A minibinder against a HicB-like antitoxin from Oribacterium

The target is a protein from an unclassified Oribacterium that contains a HicB-like antitoxin domain, and the sequence used here may represent only one domain of it.

Target sequence: MAETNIVYPVIIKKDGDTYLVYVPDFDGMTEGTSLANAIEMARDYIGLACLEFDDRKEALPKMSTAEQAKMLAKEKADDEEFAFSDGEVTYVDLNLPKYKAQVRNQSVKKNCTLPQWLSEEAEEAGINFSKVLQDGLIAILRSRA

Starting design, a minibinder of 81 residues: MEEFVVEYRGRRYRAVAELEGDGLVVRVYDESGELLLRFRRENGRITFLGEDEAKQRRNFSLISSLEFVMELRRVLRRLRQ

The two are predicted to dock like this:
């Protein structure tokens, strides 16, 4: 395990049937349908935002304390209709390396066209089209490294 | 149909929102005018309508600021009236 989880405070406040989530260190916002879902959405938001920082080769924001998060909310997130500064603060952790691996290993659907004879012969041979494509792409990418 | 501009981390985005059923369909354009993201928002659920869902999700996190989300909520209220 020994992985270093990242941690950020989030502020959650109910507005009607929706749980609004403010993430002060990213000045970001998401929402959920329940407290549990809001925490899940917060974790996913943080993960995706961190991937964007990595893509830009930028350092991640420093983690705020709960007190600093409330101060940031008071400065930036309170408005006439809604104030996050009086919301509930919780800390959300994330194993960022594991999250990155999960996102990079997601299968995506790609549509392609093959000559009919090739498609028919490959099917008769029991060839796994996706596996062949994946192996081929990996080989090409490795030859360019 | 309503449109608005939001700035987030030094970049400007233009969003166009239309009411469809009980939710919004939103298109977001970057400063160059290119379509960055197209999604549907309904009752806290986000459904990405672009071809590359993973890219859409990452682009969404890029723009999902407090200002953007709160303006979408205000737009929905106005369009439902």
């Amino acid at each position: 395990m020994a992985e270093t989880n990242i941690v950020y405070p989030v502020i959650i406040k109910k507005d009607g049937d929706t749980y609004l989530v403010y993430v002060p260190d990213f000045d970001g916002m998401t929402e959920g349908t329940s407290l549990a879902n809001a925490i899940e959405m917060a974790r996913d938001y943080i993960g995706l935002a961190c991937l964007e920082f990595d893509d830009r080769k930028e350092a991640l924001p420093k983690m705020s304390t709960a007190e600093q998060a409330k101060m940031l909310a008071k400065e930036k997130a309170d408005d006439e209709e809604f104030a996050f500064s009086d919301g509930e603060v919780t800390y959300v952790d994330l194993n960022l390396p594991k999250y990155k691996a999960q996102v990079r290993n997601q299968s995506v659907k790609k549509n392609c066209t093959l000559p009919q004879w090739l498609s028919e012969e490959a099917e008769e041979a029991g060839i796994n089209f996706s596996k062949v494509l994946q192996d081929g792409l990996i080989a090409i990418l490795r030859s360019r490294a | 149909m309503e449109e608005f501009v939001v700035e987030y981390r030094g970049r400007r985005y233009r969003a166009v929102a239309e009411l469809e059923g009980d939710g919004l369909v939103v298109r977001v354009y970057d400063e160059s005018g290119e379509l960055l993201l197209r999604f549907r928002r309904e009752n806290g659920r986000i459904t990405f309508l672009g071809e590359d869902e993973a890219k859409q999700r990452r682009n969404f996190s890029l723009i999902s600021s407090l200002e953007f989300v709160m303006e979408l909520r205000r737009v929905l209220r106005r369009l439902r009236q």

All complexes described here are predicted structures, and every effect on binding is estimated from their modelled interfaces rather than measured.

The starting design meets the target mainly through two helices. On the first, binder Arg57 and Arg58 form salt bridges with target Asp44 and Asp55, while binder Ser64 hydrogen-bonds to the backbone of target Met29. On the second, binder Leu66, Val69 and Met70 gather around the same methionine. Further along, binder Arg73 pairs with target Asp15 and Glu31, and binder Arg74 and Arg77 reach Asp79 and Glu81 in an acidic target loop.

Each variant carries one replacement in the binder and is compared with the parent sequence, meaning the best design up to that point.

1. Leu62 to Gln changes a first-helix residue that rests against target Glu52. The replacement is predicted to be tolerated, with no clear gain, and the parent sequence stands. Glutamine keeps the contact and adds a hydrogen bond to Glu52. That bond may do little more than repay the cost of drawing two polar groups away from water.

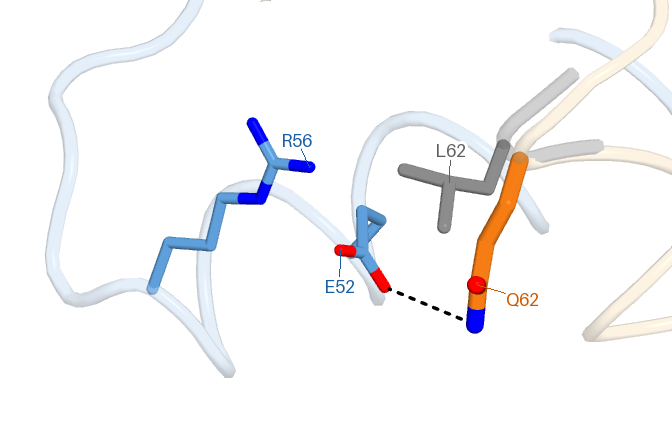
Leu62 to Gln, with the old side chain in gray, the new one in orange, and target Glu52 and Arg56 in blue. These views use one predicted model apiece and draw its polar contacts as dashes; the text counts only contacts that most of the models share.

2. Arg73 to His alters the second-helix residue that bridges target Asp15 and Glu31 and lies against target Leu20. The change is predicted to be damaging, so arginine stays. The variant cannot be placed on the target with confidence. Histidine is shorter and mostly uncharged at neutral pH, and probably cannot serve both carboxylates.

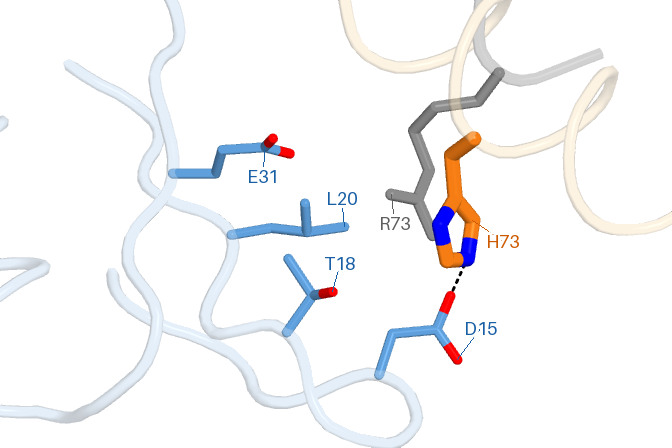
Arg73 to His, with target Asp15, Thr18, Leu20 and Glu31.

3. Arg9 to Thr falls in a binder loop, where arginine touches target Phe53 and sits near the like charge of target Arg56. Threonine is predicted to be damaging and is not kept. No reliable binding arrangement emerges. Contact between the long side chain and the aromatic ring may be worth more than relief from the nearby positive charge.

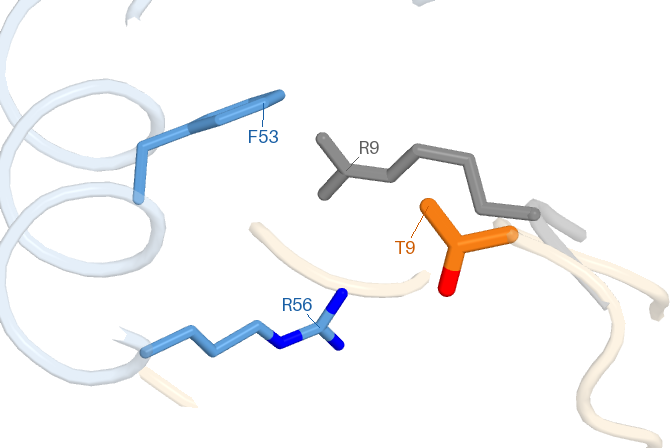
Arg9 to Thr, superimposed on the parent's pose, with target Phe53 and Arg56.

4. Met70 to Arg replaces a second-helix side chain that leans on target Met29. This variant is predicted to be advantageous and becomes the parent sequence. Arginine forms a salt bridge with target Asp79, hydrogen-bonds to the backbone of target Lys76, and lies against target Glu81 and Phe82. Binder Leu66 and Val69 also gain contact with Phe82, and the backbone of Leu66 bonds to that of target Asp27. A long, positive side chain appears to suit the acidic loop and may help settle it against the helix.

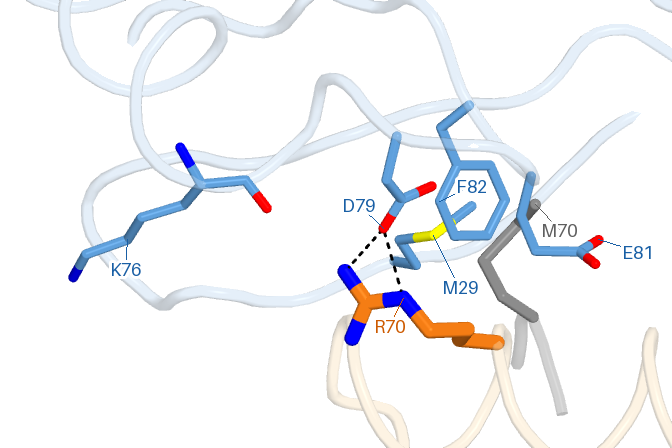
Met70 to Arg, with target Met29, Lys76, Asp79, Glu81 and Phe82.

5. Arg70 to Leu exchanges the residue now engaging target Lys76, Asp79, Glu81 and Phe82. The predicted effect is strongly damaging, and Arg70 remains. The modelling yields no trustworthy complex. Leucine offers neither a charge nor a side-chain hydrogen bond, and its branched shape may also fit less readily than the flexible chains of methionine and arginine.

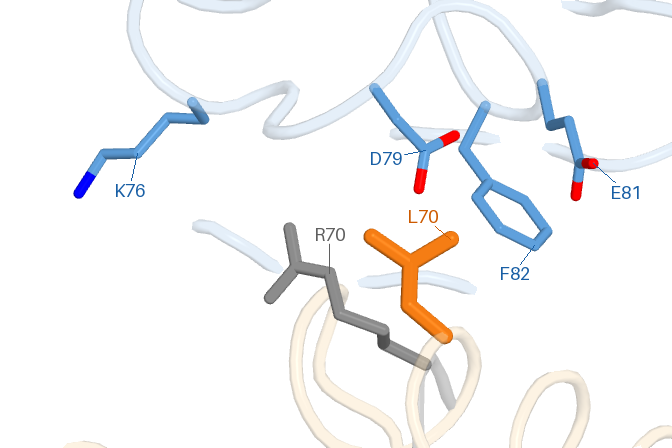
Arg70 to Leu, with target Lys76, Asp79, Glu81 and Phe82.

6. Asn43 to Asp puts a negative charge on a binder loop residue that only grazes target Thr18 and Thr33. It is predicted to be tolerated, leaving the parent sequence as it is. Aspartate retains a faint contact with Thr18. The position seems too peripheral in this arrangement for the charge to matter much.

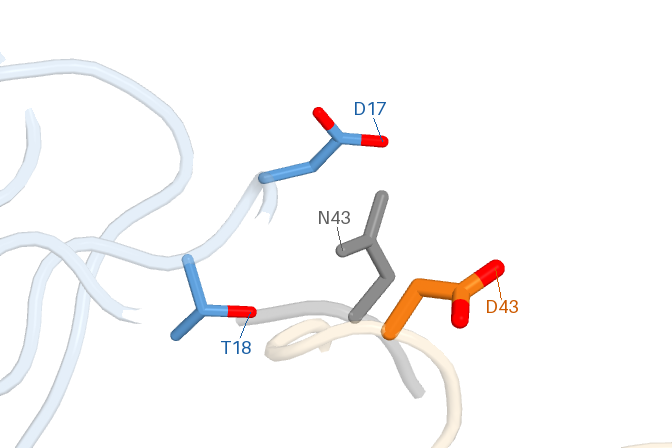
Asn43 to Asp, with target Asp17 and Thr18.

7. Leu66 to Ile reshapes a second-helix residue that sits among target Tyr22, Met29, Lys76, Ala77 and Phe82 and shares a backbone hydrogen bond with target Asp27. The isomer is predicted to be damaging and is set aside. It keeps Tyr22, Met29 and Ala77 and reaches target Phe84, but loses Lys76, Phe82 and the backbone bond. Binder Arg70 also parts from target Glu81. Branching next to the backbone probably suits this pocket poorly, even at equal volume.

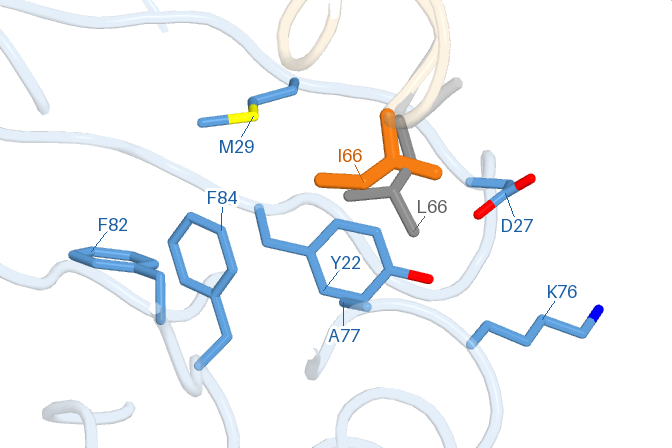
Leu66 to Ile, with target Tyr22, Asp27, Met29, Lys76, Ala77, Phe82 and Phe84.

8. Val69 to Leu enlarges a second-helix side chain in contact with target Met29 and Phe82. Valine is retained, because the replacement is predicted to be strongly damaging. There is no dependable model of the new contacts. One plausible reading is that the space fits valine closely and a longer side chain holds the helix away from the target.

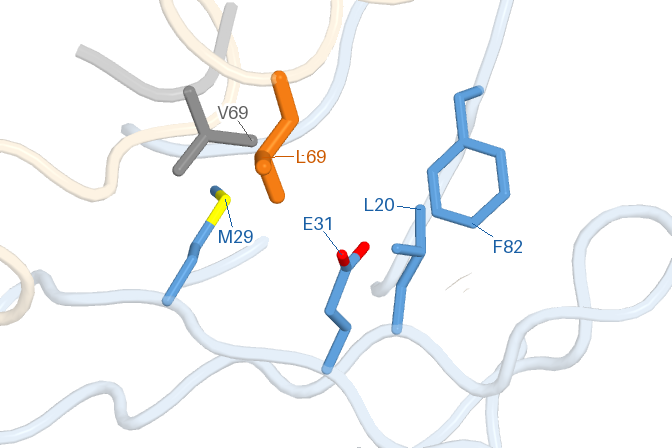
Val69 to Leu, with target Leu20, Met29, Glu31 and Phe82.

9. Ser64 to Asn lies at the end of the first helix, where serine is hydrogen-bonded to the backbone of target Met29. The variant is predicted to be strongly damaging and is dropped. Asparagine preserves the bonding to Met29, so its own contacts do not explain the result. However, binder Leu66 loses its backbone bond to target Asp27, and binder Arg70 its contact with target Glu81, suggesting that the extra bulk disturbs the seating of the second helix.

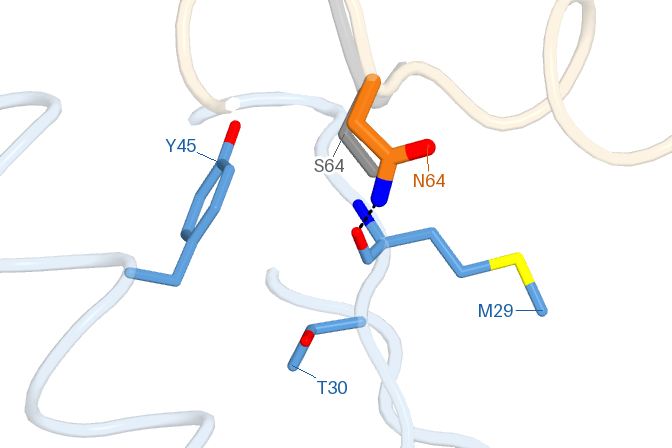
Ser64 to Asn, with target Met29, Thr30 and Tyr45.

10. Leu66 to Ala shortens the side chain enclosed by target Tyr22, Met29, Lys76, Ala77 and Phe82. A strongly damaging effect is predicted, and the parent sequence is unchanged. Alanine still touches Tyr22, Met29 and Ala77 but gives up the others, along with the backbone bond to target Asp27. Binder Val69 and Arg70 lose Phe82 as well. An underfilled pocket seems to loosen the neighbouring contacts.

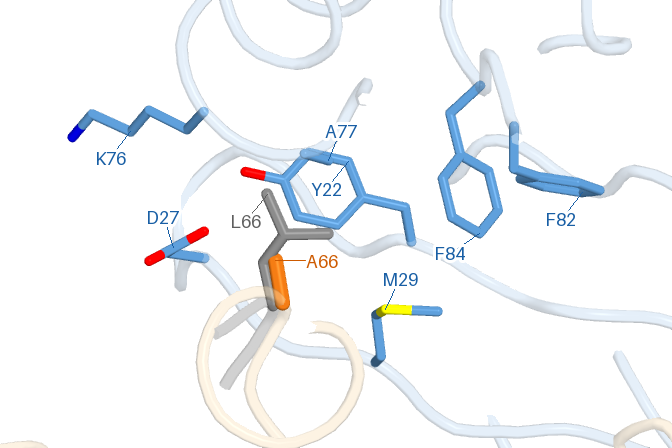
Leu66 to Ala, with target Tyr22, Asp27, Met29, Lys76, Ala77, Phe82 and Phe84.

11. Arg9 to Ser concerns the loop arginine that, in the current parent sequence, touches target Phe53, lies near target Arg56 and pairs with target Glu58. Serine is predicted to be strongly damaging and is not adopted. As with threonine, the binder finds no convincing placement. Both results suggest that a short, neutral side chain lacks the reach or charge useful here.

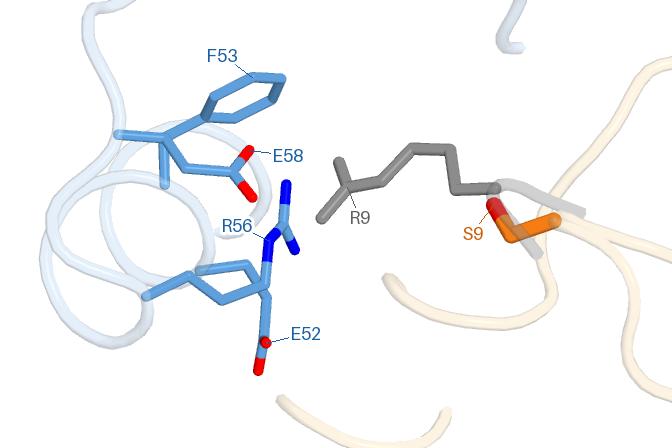
Arg9 to Ser, with target Glu52, Phe53, Arg56 and Glu58.

12. Asn43 to Ser trims the loop residue that brushes target Thr18 and Thr33. The prediction is that the replacement is tolerated but essentially neutral, so asparagine stays. Serine makes only glancing contact with Thr18. Together with the aspartate variant, this implies that little depends on the side chain in this pose.

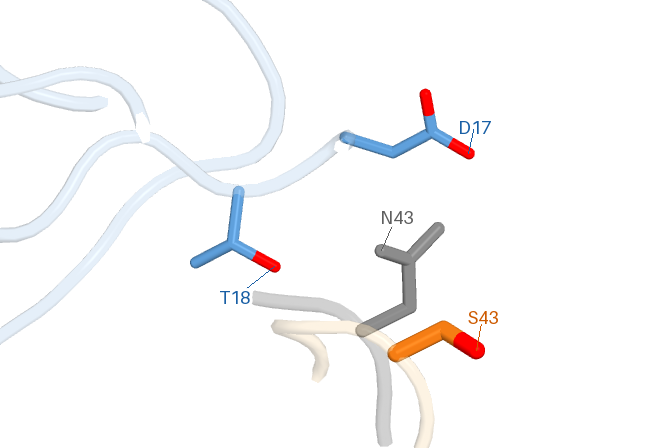
Asn43 to Ser, with target Asp17 and Thr18.

13. Gly44 to Glu adds a side chain to the same loop, at a point in light contact with target Thr18, Glu31, Gly32 and Thr33. The addition is predicted to be damaging, and glycine is kept. Glutamate gains no firm contact, while binder Arg70 and Arg73 both lose interactions with target Glu81. The loop may need the conformational freedom of glycine, or an acid may be unwelcome near Glu31; the contacts do not decide between these explanations.

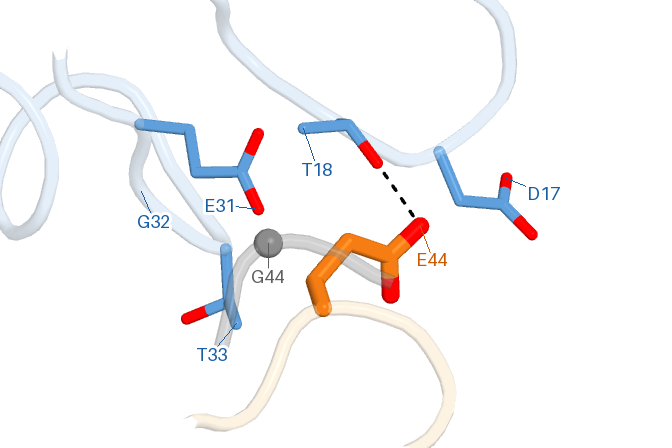
Gly44 to Glu, with target Asp17, Thr18, Glu31, Gly32 and Thr33.

14. Arg58 to Asp reverses the charge of a first-helix residue that rests on target Leu51 and forms a salt bridge with target Asp55. The reversal is predicted to be strongly advantageous, and this variant becomes the parent sequence. Aspartate itself scarcely reaches target Glu52, but the binder shifts on the target. Binder Arg57 trades target Asp44 for Asp55, and binder Asn43 and Arg45 settle against target Thr33 and Met41, respectively. Binder Arg11 moves away from the like charge of target Arg56, while binder Tyr8 loses a hydrogen bond to the backbone of target Phe26. The benefit probably comes from the new seating that removal of the arginine allows.

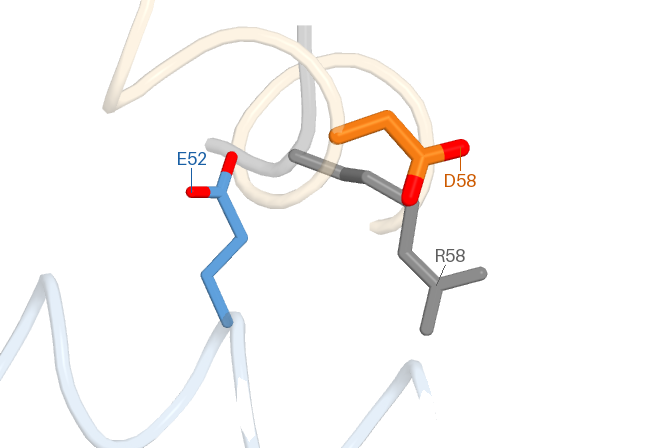
Arg58 to Asp, with the earlier binder superimposed on the variant's pose, beside target Glu52.

15. Asp58 to Tyr places an aromatic ring where aspartate just skims target Glu52. Tyrosine is predicted to be tolerated, with no appreciable difference, and Asp58 is carried forward. The new side chain lies against target Asp55. That such different residues fare alike suggests the earlier gain owes more to losing arginine than to acquiring a negative charge.

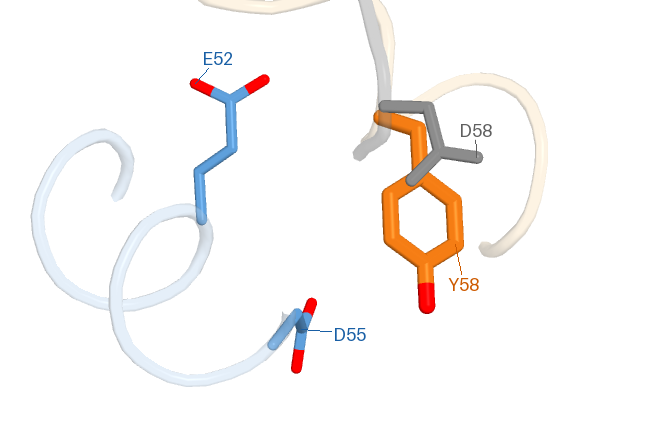
Asp58 to Tyr, with target Glu52 and Asp55.

16. Phe60 to Lys changes a first-helix residue lying across Tyr45, Leu48 and Ala49 of a target helix. This replacement is predicted to be damaging, and phenylalanine stays. Lysine holds only Leu48, and binder Arg57 loses its salt bridge with target Asp55. A broad ring presumably covers this largely nonpolar patch better than a slender, charged chain.

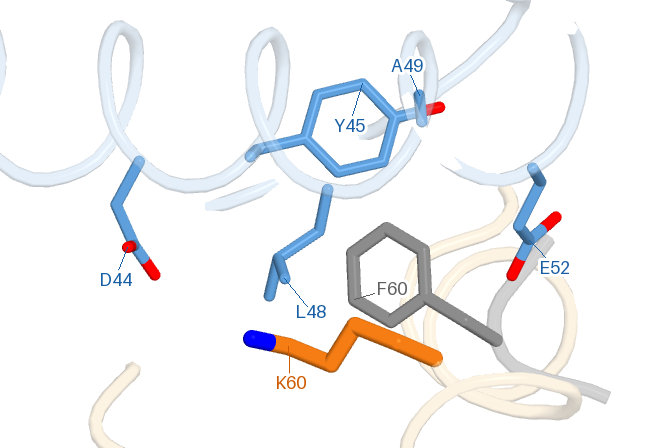
Phe60 to Lys, with target Asp44, Tyr45, Leu48, Ala49 and Glu52.

17. Leu66 to Tyr enlarges a residue that, in the shifted pose, touches target Tyr22 and Ala77 and bonds through its backbone to target Asp27. The variant is predicted to be advantageous and is adopted. Tyrosine keeps Tyr22 and the backbone bond, contacts target Met29, Lys76, Phe82 and Phe84, and hydrogen-bonds to the backbone of Phe82. Binder Glu67 gains a salt bridge with Lys76, though it also nears the like charge of Asp27. Binder Arg70 leaves target Ala77 and Asp79 to pair with target Asp78. The ring likely fills the aromatic pocket more completely, with its hydroxyl finding a polar partner.

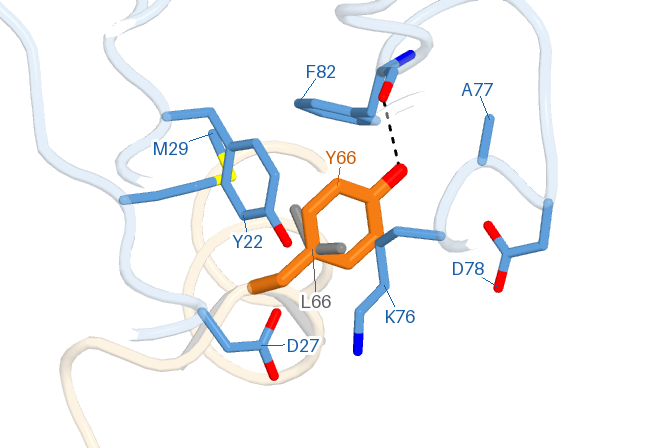
Leu66 to Tyr, with target Tyr22, Asp27, Met29, Lys76, Ala77, Asp78 and Phe82.

The best design overall combines Met70 to Arg, Arg58 to Asp and Leu66 to Tyr. Together they are predicted to be strongly advantageous relative to the starting design, and the interface is modelled with confidence.

Final sequence: MEEFVVEYRGRRYRAVAELEGDGLVVRVYDESGELLLRFRRENGRITFLGEDEAKQRDNFSLISSYEFVRELRRVLRRLRQ

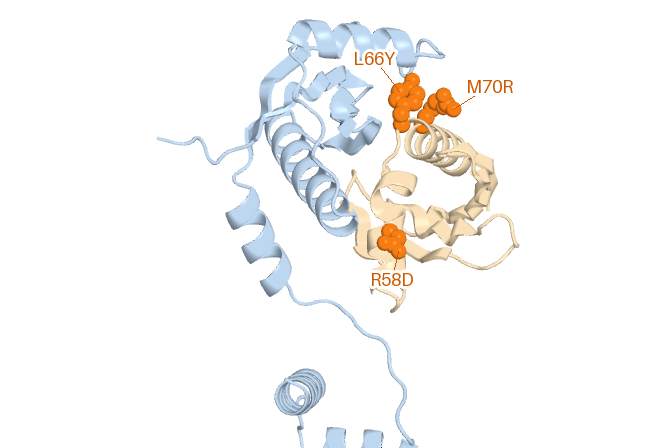
The whole final complex, with the target in pale blue, the binder in pale orange, and the replaced side chains Asp58, Tyr66 and Arg70 as orange spheres.

The predictions favor a binder that fits closely around target Met29 and the nearby rings of Tyr22, Phe82 and Phe84. Binder position 66 does best with a large side chain, tyrosine being preferred to leucine, and leucine to isoleucine or alanine. Its neighbours Ser64 and Val69 are better left small. On the first helix, the predictions prefer an aromatic ring to lysine at position 60, over target Tyr45, Leu48 and Ala49.

Around this core, the predictions favor long, positive side chains facing the target's acidic strands and loop. Binder Arg73 serves target Asp15 and Glu31, and binder Arg70 serves the loop, accompanied by Arg74 and Arg77, whose contributions are untested. Positive charge is not favored everywhere: position 58 does better without arginine, despite the salt bridge it makes, and accepts aspartate or tyrosine. Binder positions 43 and 62 accept the polar replacements tried before the pose shifted. The changes the predictions disfavor are shortening Arg9, putting glutamate at Gly44, enlarging Ser64 or Val69, reducing the packing at positions 60 and 66, and exchanging Arg70 or Arg73 for shorter, largely neutral residues.